# Side-chain recognition between a minibinder and an alpha/beta hydrolase

The target is a bacterial alpha/beta hydrolase.

Target sequence: MPEIIFNGPEGRLEGRYTHSKRPNAPIALILHPHPRQGGTMNNKVVYALYHTFARRGFSVMRFNFRGVGRSQGVFDNGQGELSDAASALDWMQGVNSSASECWVSGFSFGAWIAMQLLMRRPEISGFISVAPPANSHDFTFLAPCPSSGVIIHGDKDDLVPEASVAKLAAKLSQQKNIRVDYKVVAGANHFFGDQLDVLAGEVDRYLATALAPSTVAAGQ

Starting binder sequence: NRERLRELRKHLRDLEEFLDFAARFLPERVRRFLREVRRVLRRGGLSEESRNYLRVLKRRIAKYAQFIDNILDEMIETLEEMRRVAR

Folding the sequences together gives this model.
Amino acid sequence: MPEIIFNGPEGRLEGRYTHSKRPNAPIALILHPHPRQGGTMNNKVVYALYHTFARRGFSVMRFNFRGVGRSQGVFDNGQGELSDAASALDWMQGVNSSASECWVSGFSFGAWIAMQLLMRRPEISGFISVAPPANSHDFTFLAPCPSSGVIIHGDKDDLVPEASVAKLAAKLSQQKNIRVDYKVVAGANHFFGDQLDVLAGEVDRYLATALAPSTVAAGQ
Amino acid sequence: NRERLRELRKHLRDLEEFLDFAARFLPERVRRFLREVRRVLRRGGLSEESRNYLRVLKRRIAKYAQFIDNILDEMIETLEEMRRVAR
């Protein structure tokens, strides 16, 4: 049963959850774009992220922020949505008490919330930030950034110029003890459109590299 | 210059917020660890499931501790830069 209801700070939140059959499977939380721009957990980029993590054996959730769909409360332009994301992560960690890793991912507004969550939840071990709105939102709080991850952006994005995201990526690449990769999808606009499979491929390749097993002693 | 000092002060305010948040939530992570220890003692033994969970909780606590240490270093570095700019 993929549909779930859980408690947020301003009431119940609705979501979709896929439980992995892998023992101690890693978990991922996927955050949707601005609800006033039609953003919901069913956004096509959110859906592509969700399925890519699921195919890699993650237990994965996408959910509607407060005031979206059947989720209670009123949209709060960041502060409330950050708290909603923290509640979702708590729910996932409760259901997956032995999860090997904890990841967060988001698209546009959701990428901004995901990257703020890094500063609240340093147990997050990886992030995937798609089209972060670096031209209109503050990202200077990411010093020191506690997690490695990847930023993925389209070079034909007319809403968020690629140059602004490249600047953000360059600043993060200078930080100690983490690695933040930057991937550009040639020809893609903000919504990725017919490039969604290319986006999913970039995510899959990043996960493959980031999850490469460490050496395990013989005799287990 | 005054613009650089404003940027540094904003950075310091952000760092204070993150430190305050970590300080409020770290005790809860420790309490979760202790709660599991109590469950293990009540059950009369350490299962593989509980062992894995305790190791996850320990790793998370260690990540919070390292994050706090990094924030403190960044605060000191920011204060030093503010002093250099104010000269």

All structures and binding effects described here come from computed models of the complex, and none has been measured.

## 1. Mutant F21->T

F21->T, in the binder's first helix, improves predicted binding. The smaller threonine still rests against target R120, so that contact needs no aromatic ring. Elsewhere, binder Y64 trades its hydrogen bond with the target's R120 backbone for one with E123, and binder R29 forms a salt bridge to the same glutamate, while binder K10 loses its hydrogen bond to target T140. Removing the bulky ring may let the helices settle more favorably. This mutant becomes the template.

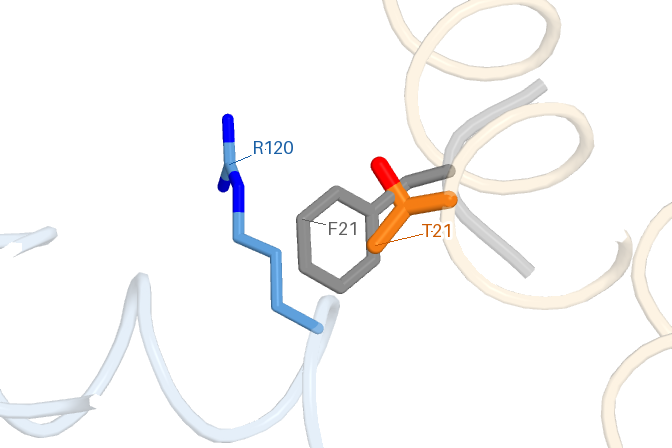
F21->T beside target R120, with the old side chain in gray, the new one in orange and target residues in blue. In every panel, a dashed line is a polar contact in that particular model; the discussion ignores those that don't recur across predictions.

## 2. Mutant R59->A

R59->A, in the second helix, brings a large predicted loss. The arginine only grazes target A99 and S100, yet with alanine the model finds no reliable placement for the binder. Such light contact does not explain so large an effect. The template keeps R59.

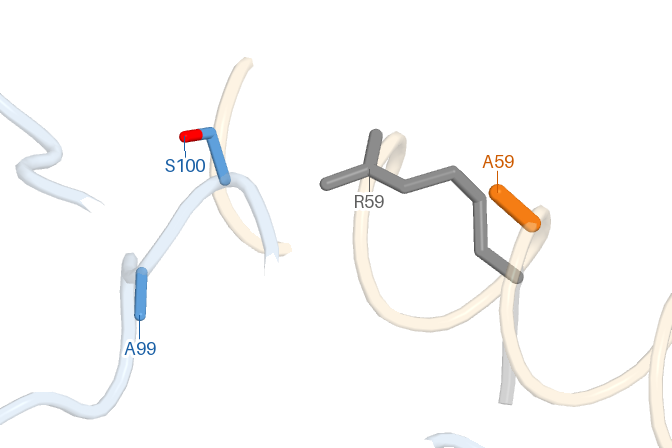
R59->A with target A99 and S100.

## 3. Mutant Y64->M

The Y64->M mutant is a much poorer predicted binder. From the second helix, the tyrosine lies against the target loop residues P122 and E123 and hydrogen-bonds to the glutamate. Methionine offers neither a flat ring nor a hydroxyl, and the modelled binding arrangement becomes uncertain. Y64 stays.

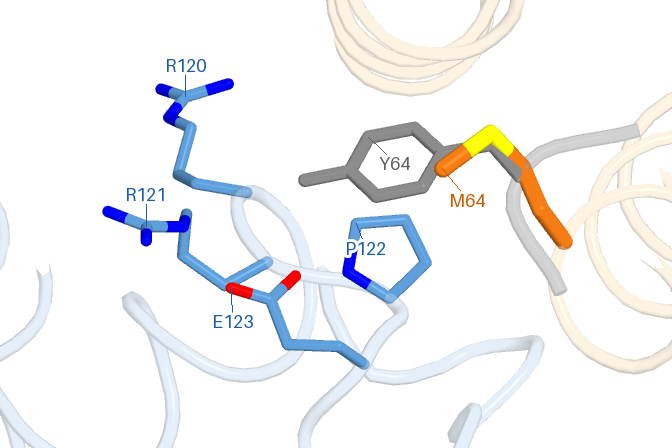
Y64->M near target R120, R121, P122 and E123.

## 4. Mutant Y64->T

Y64->T is expected to reduce affinity. Threonine retains only a faint contact with target P122 and none with E123, although binder K63 now leans against that glutamate. A hydroxyl so close to the backbone probably cannot reach where tyrosine's does. The template is unchanged.

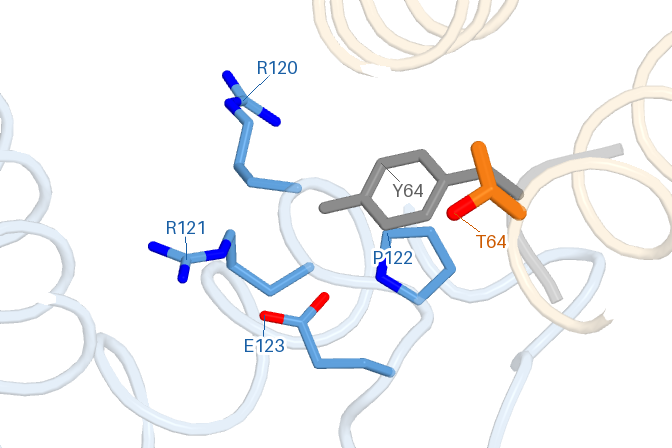
Y64->T alongside the target stretch from R120 to E123.

## 5. Mutant Y64->H

With Y64->H, predicted binding is sharply reduced. Tyrosine's contacts with target P122 and E123 give way to a complex with no dependable geometry. Histidine is aromatic and can donate a hydrogen bond, but it is shorter, which suggests that reach matters too. Tyrosine is retained.

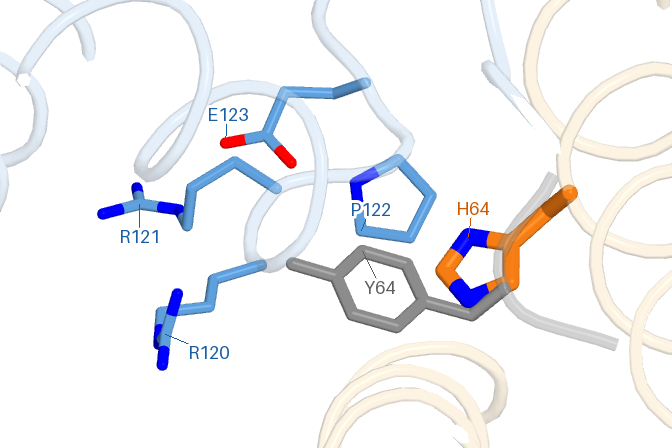
Y64->H with target residues R120 through E123.

## 6. Mutant F67->L

F67->L gives a much poorer predicted binder. This second-helix phenylalanine sits against a nonpolar patch formed by target M119, P122 and P146. Leucine keeps the prolines but loses the methionine. Hydrophobicity alone seems insufficient, perhaps because a branched side chain covers the patch less well than a flat ring. F67 remains.

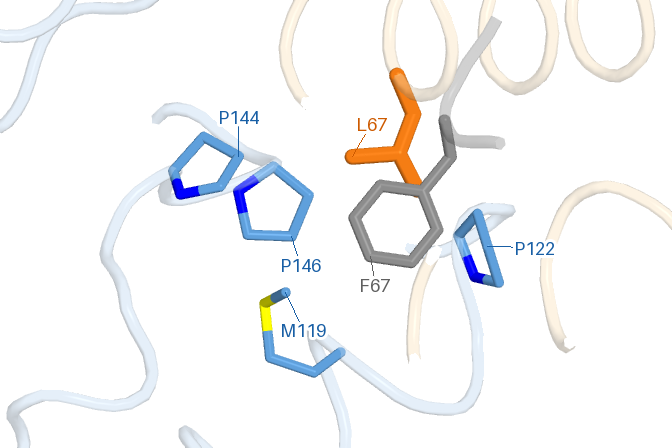
F67->L among target M119, P122, P144 and P146.

## 7. Mutant K63->M

A large predicted loss follows K63->M, also in the second helix. In the template, the lysine merely brushes target P122, E123 and P146, but with methionine the binder can no longer be positioned with confidence. A positive charge near E123 may help, though the contacts themselves do not account for the loss. The lysine is kept.

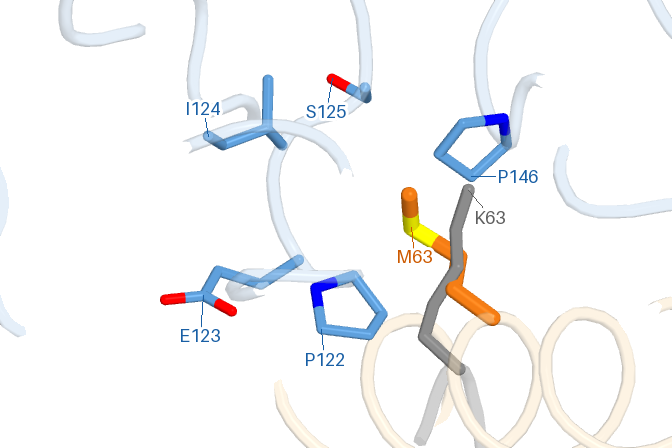
K63->M near target P122, E123, I124, S125 and P146.

## 8. Mutant E74->R

E74->R leaves predicted binding essentially unchanged. Farther along the second helix, the glutamate touches target P144, and arginine touches both P144 and A143. These neighbors are uncharged, which may be why reversing the charge matters so little. The mutation is not carried forward.

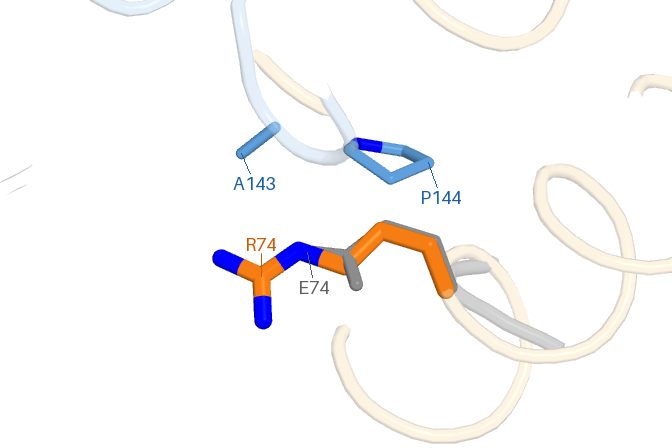
E74->R beside target A143 and P144.

## 9. Mutant Y53->R

The Y53->R mutant is about as good a predicted binder as the template. Both side chains extend from the second helix to meet S97 in a target loop. This small polar residue appears to accept a long charged neighbor as readily as an aromatic one. Y53 stays.

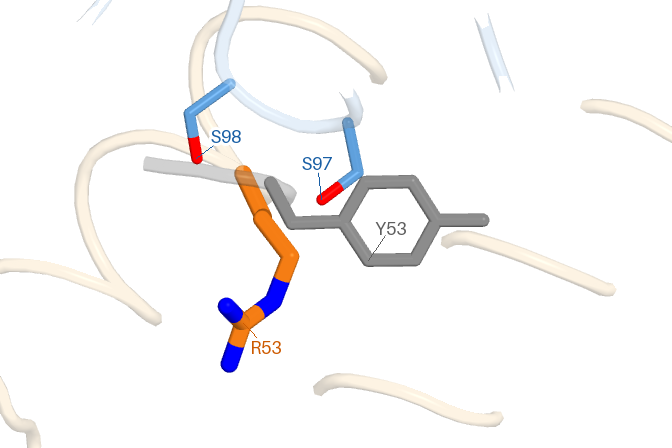
Y53->R beside target S97 and S98.

## 10. Mutant F67->Y

F67->Y is expected to reduce affinity greatly. Tyrosine preserves the contacts with target M119, P122 and P146 and adds a hydrogen bond to the M119 backbone, so the contacts alone do not explain the loss. Possibly the hydroxyl makes the side chain too long to sit comfortably. The template retains phenylalanine.

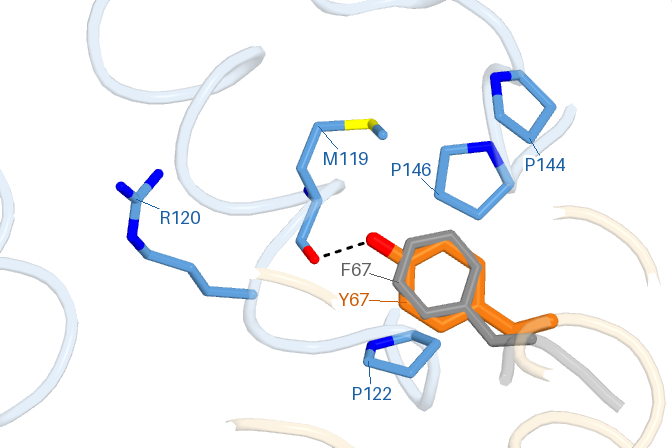
F67->Y among target M119, R120, P122, P144 and P146.

## 11. Mutant Y64->L

Predicted binding is greatly reduced by Y64->L. Leucine cannot reproduce the hydrogen bond to target E123, and the model yields no trustworthy complex. Taken with methionine, threonine and histidine, this suggests that the site needs both a broad ring against target P122 and a donor long enough to reach E123. Y64 is kept.

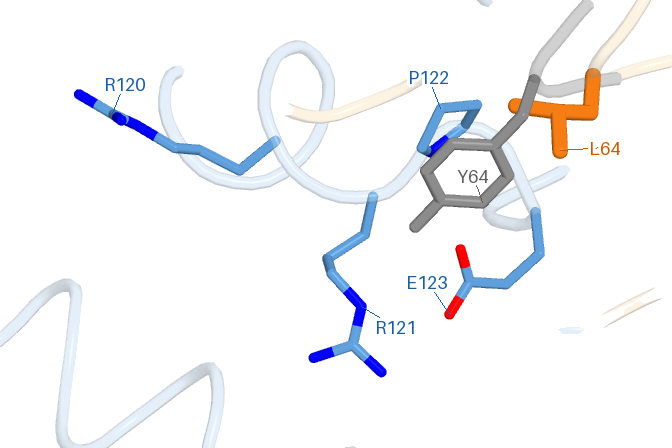
Y64->L facing target R120, R121, P122 and E123.

## 12. Mutant F25->R

F25->R, in the first helix, produces a predicted gain. The phenylalanine lies against target R121. Arginine keeps that contact and adds a salt bridge to D90 on a target helix. The new ion pair apparently outweighs both the like charge of R121 and the loss of binder R29's salt bridge to target E123. This mutant becomes the template.

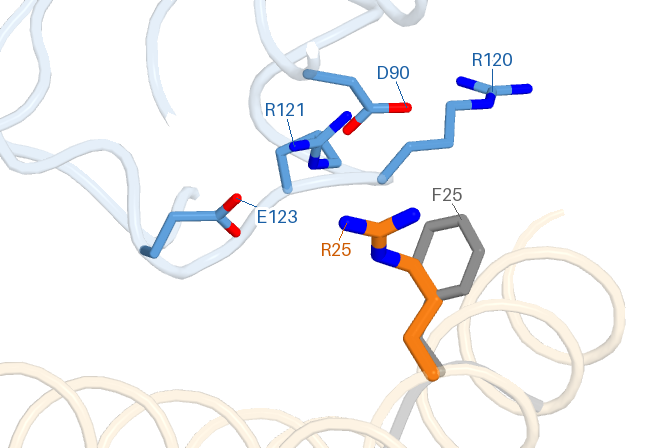
F25->R with target D90, R120, R121 and E123.

## 13. Mutant R29->H

R29->H is expected to enhance affinity. In the template, this first-helix arginine has no salt bridge left and sits near the positive charge of target R121. Histidine, usually neutral, makes no lasting contact with the target, while binder N70 gains one with target P144. Relief of charge repulsion is a plausible reason for the improvement. The mutation joins the template.

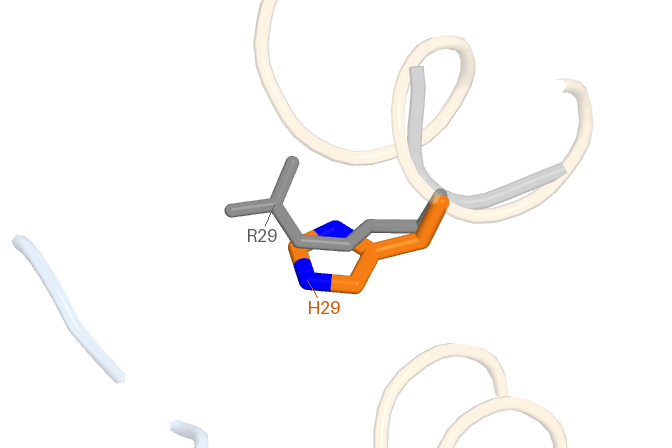
R29->H, with no target residue near enough to be drawn.

## 14. Mutant R60->Q

Predicted binding is about the same with R60->Q. The second-helix arginine lies against target Q93 and E123, whereas the shorter glutamine touches only E123. Neither the charge nor the Q93 contact seems essential. The template keeps R60.

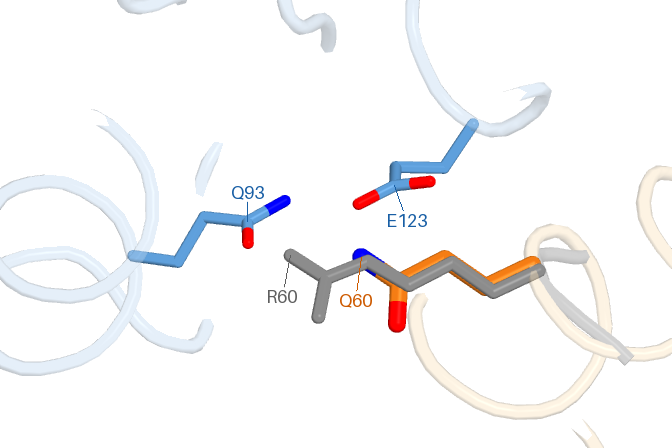
R60->Q beside target Q93 and E123.

## 15. Mutant F67->H

F67->H has little effect on predicted binding. Histidine preserves the contacts with target M119, P122 and P146 and hydrogen-bonds to the M119 backbone. Tyrosine makes that bond too, with a very different result, so shape is the likelier explanation. The patch seems to accept a flat ring no longer than phenylalanine's. F67 is retained.

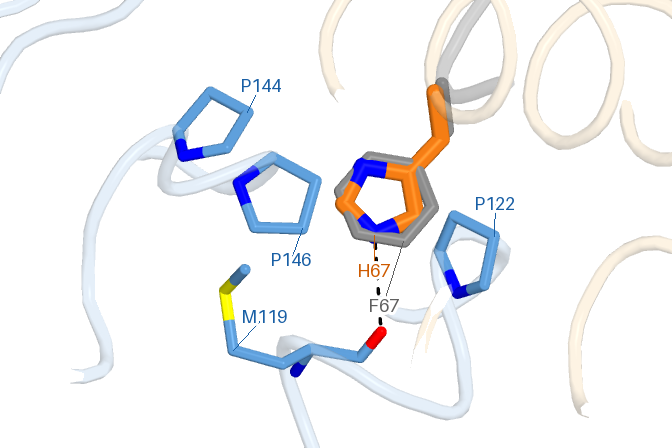
F67->H among target M119, P122, P144 and P146.

## The final design and the target's preferences

The best design carries F21->T + F25->R + R29->H. It is a far better predicted binder than the starting design, and its interface is modelled with confidence.

Final binder sequence: NRERLRELRKHLRDLEEFLDTAARRLPEHVRRFLREVRRVLRRGGLSEESRNYLRVLKRRIAKYAQFIDNILDEMIETLEEMRRVAR

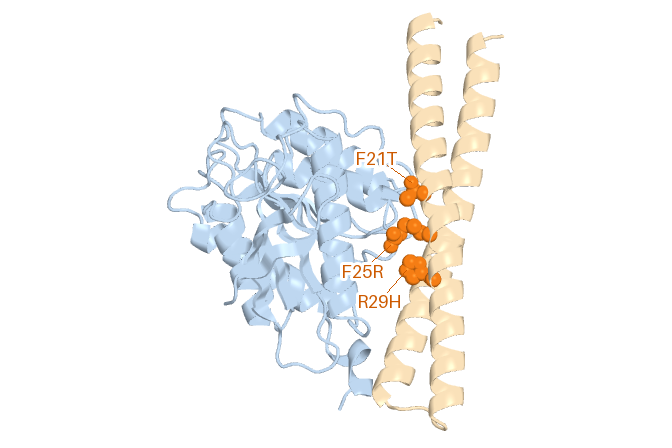
The final complex, with the target in pale blue, the binder in pale orange and the side chains that differ from the start as orange spheres.

The predictions favor an interface anchored by the binder's second helix around target P122. Position 64 calls for tyrosine, which covers that proline and hydrogen-bonds to target E123. Position 67 calls for a compact aromatic ring, phenylalanine or histidine, against target M119, P122 and P146. Binder R59 and K63 are worth preserving despite their modest contacts; in the final model, R59 hydrogen-bonds to the target's S100 backbone. Binder positions 53, 60 and 74 each tolerate the one replacement tried.

Along the first helix, the models favor threonine over phenylalanine at position 21 and arginine at 25, which in the final complex pairs with both target D90 and E123. With that arginine present, histidine is preferred at 29. Binder K10 and E17 form salt bridges with target D138 and R120, and binder F18 lies against target M119, R120 and F141, though none of these positions is varied.

The predictions argue against shorter or nonaromatic side chains at binder position 64, leucine or tyrosine at 67, alanine at 59, methionine at 63, and an unpaired positive charge beside target R121.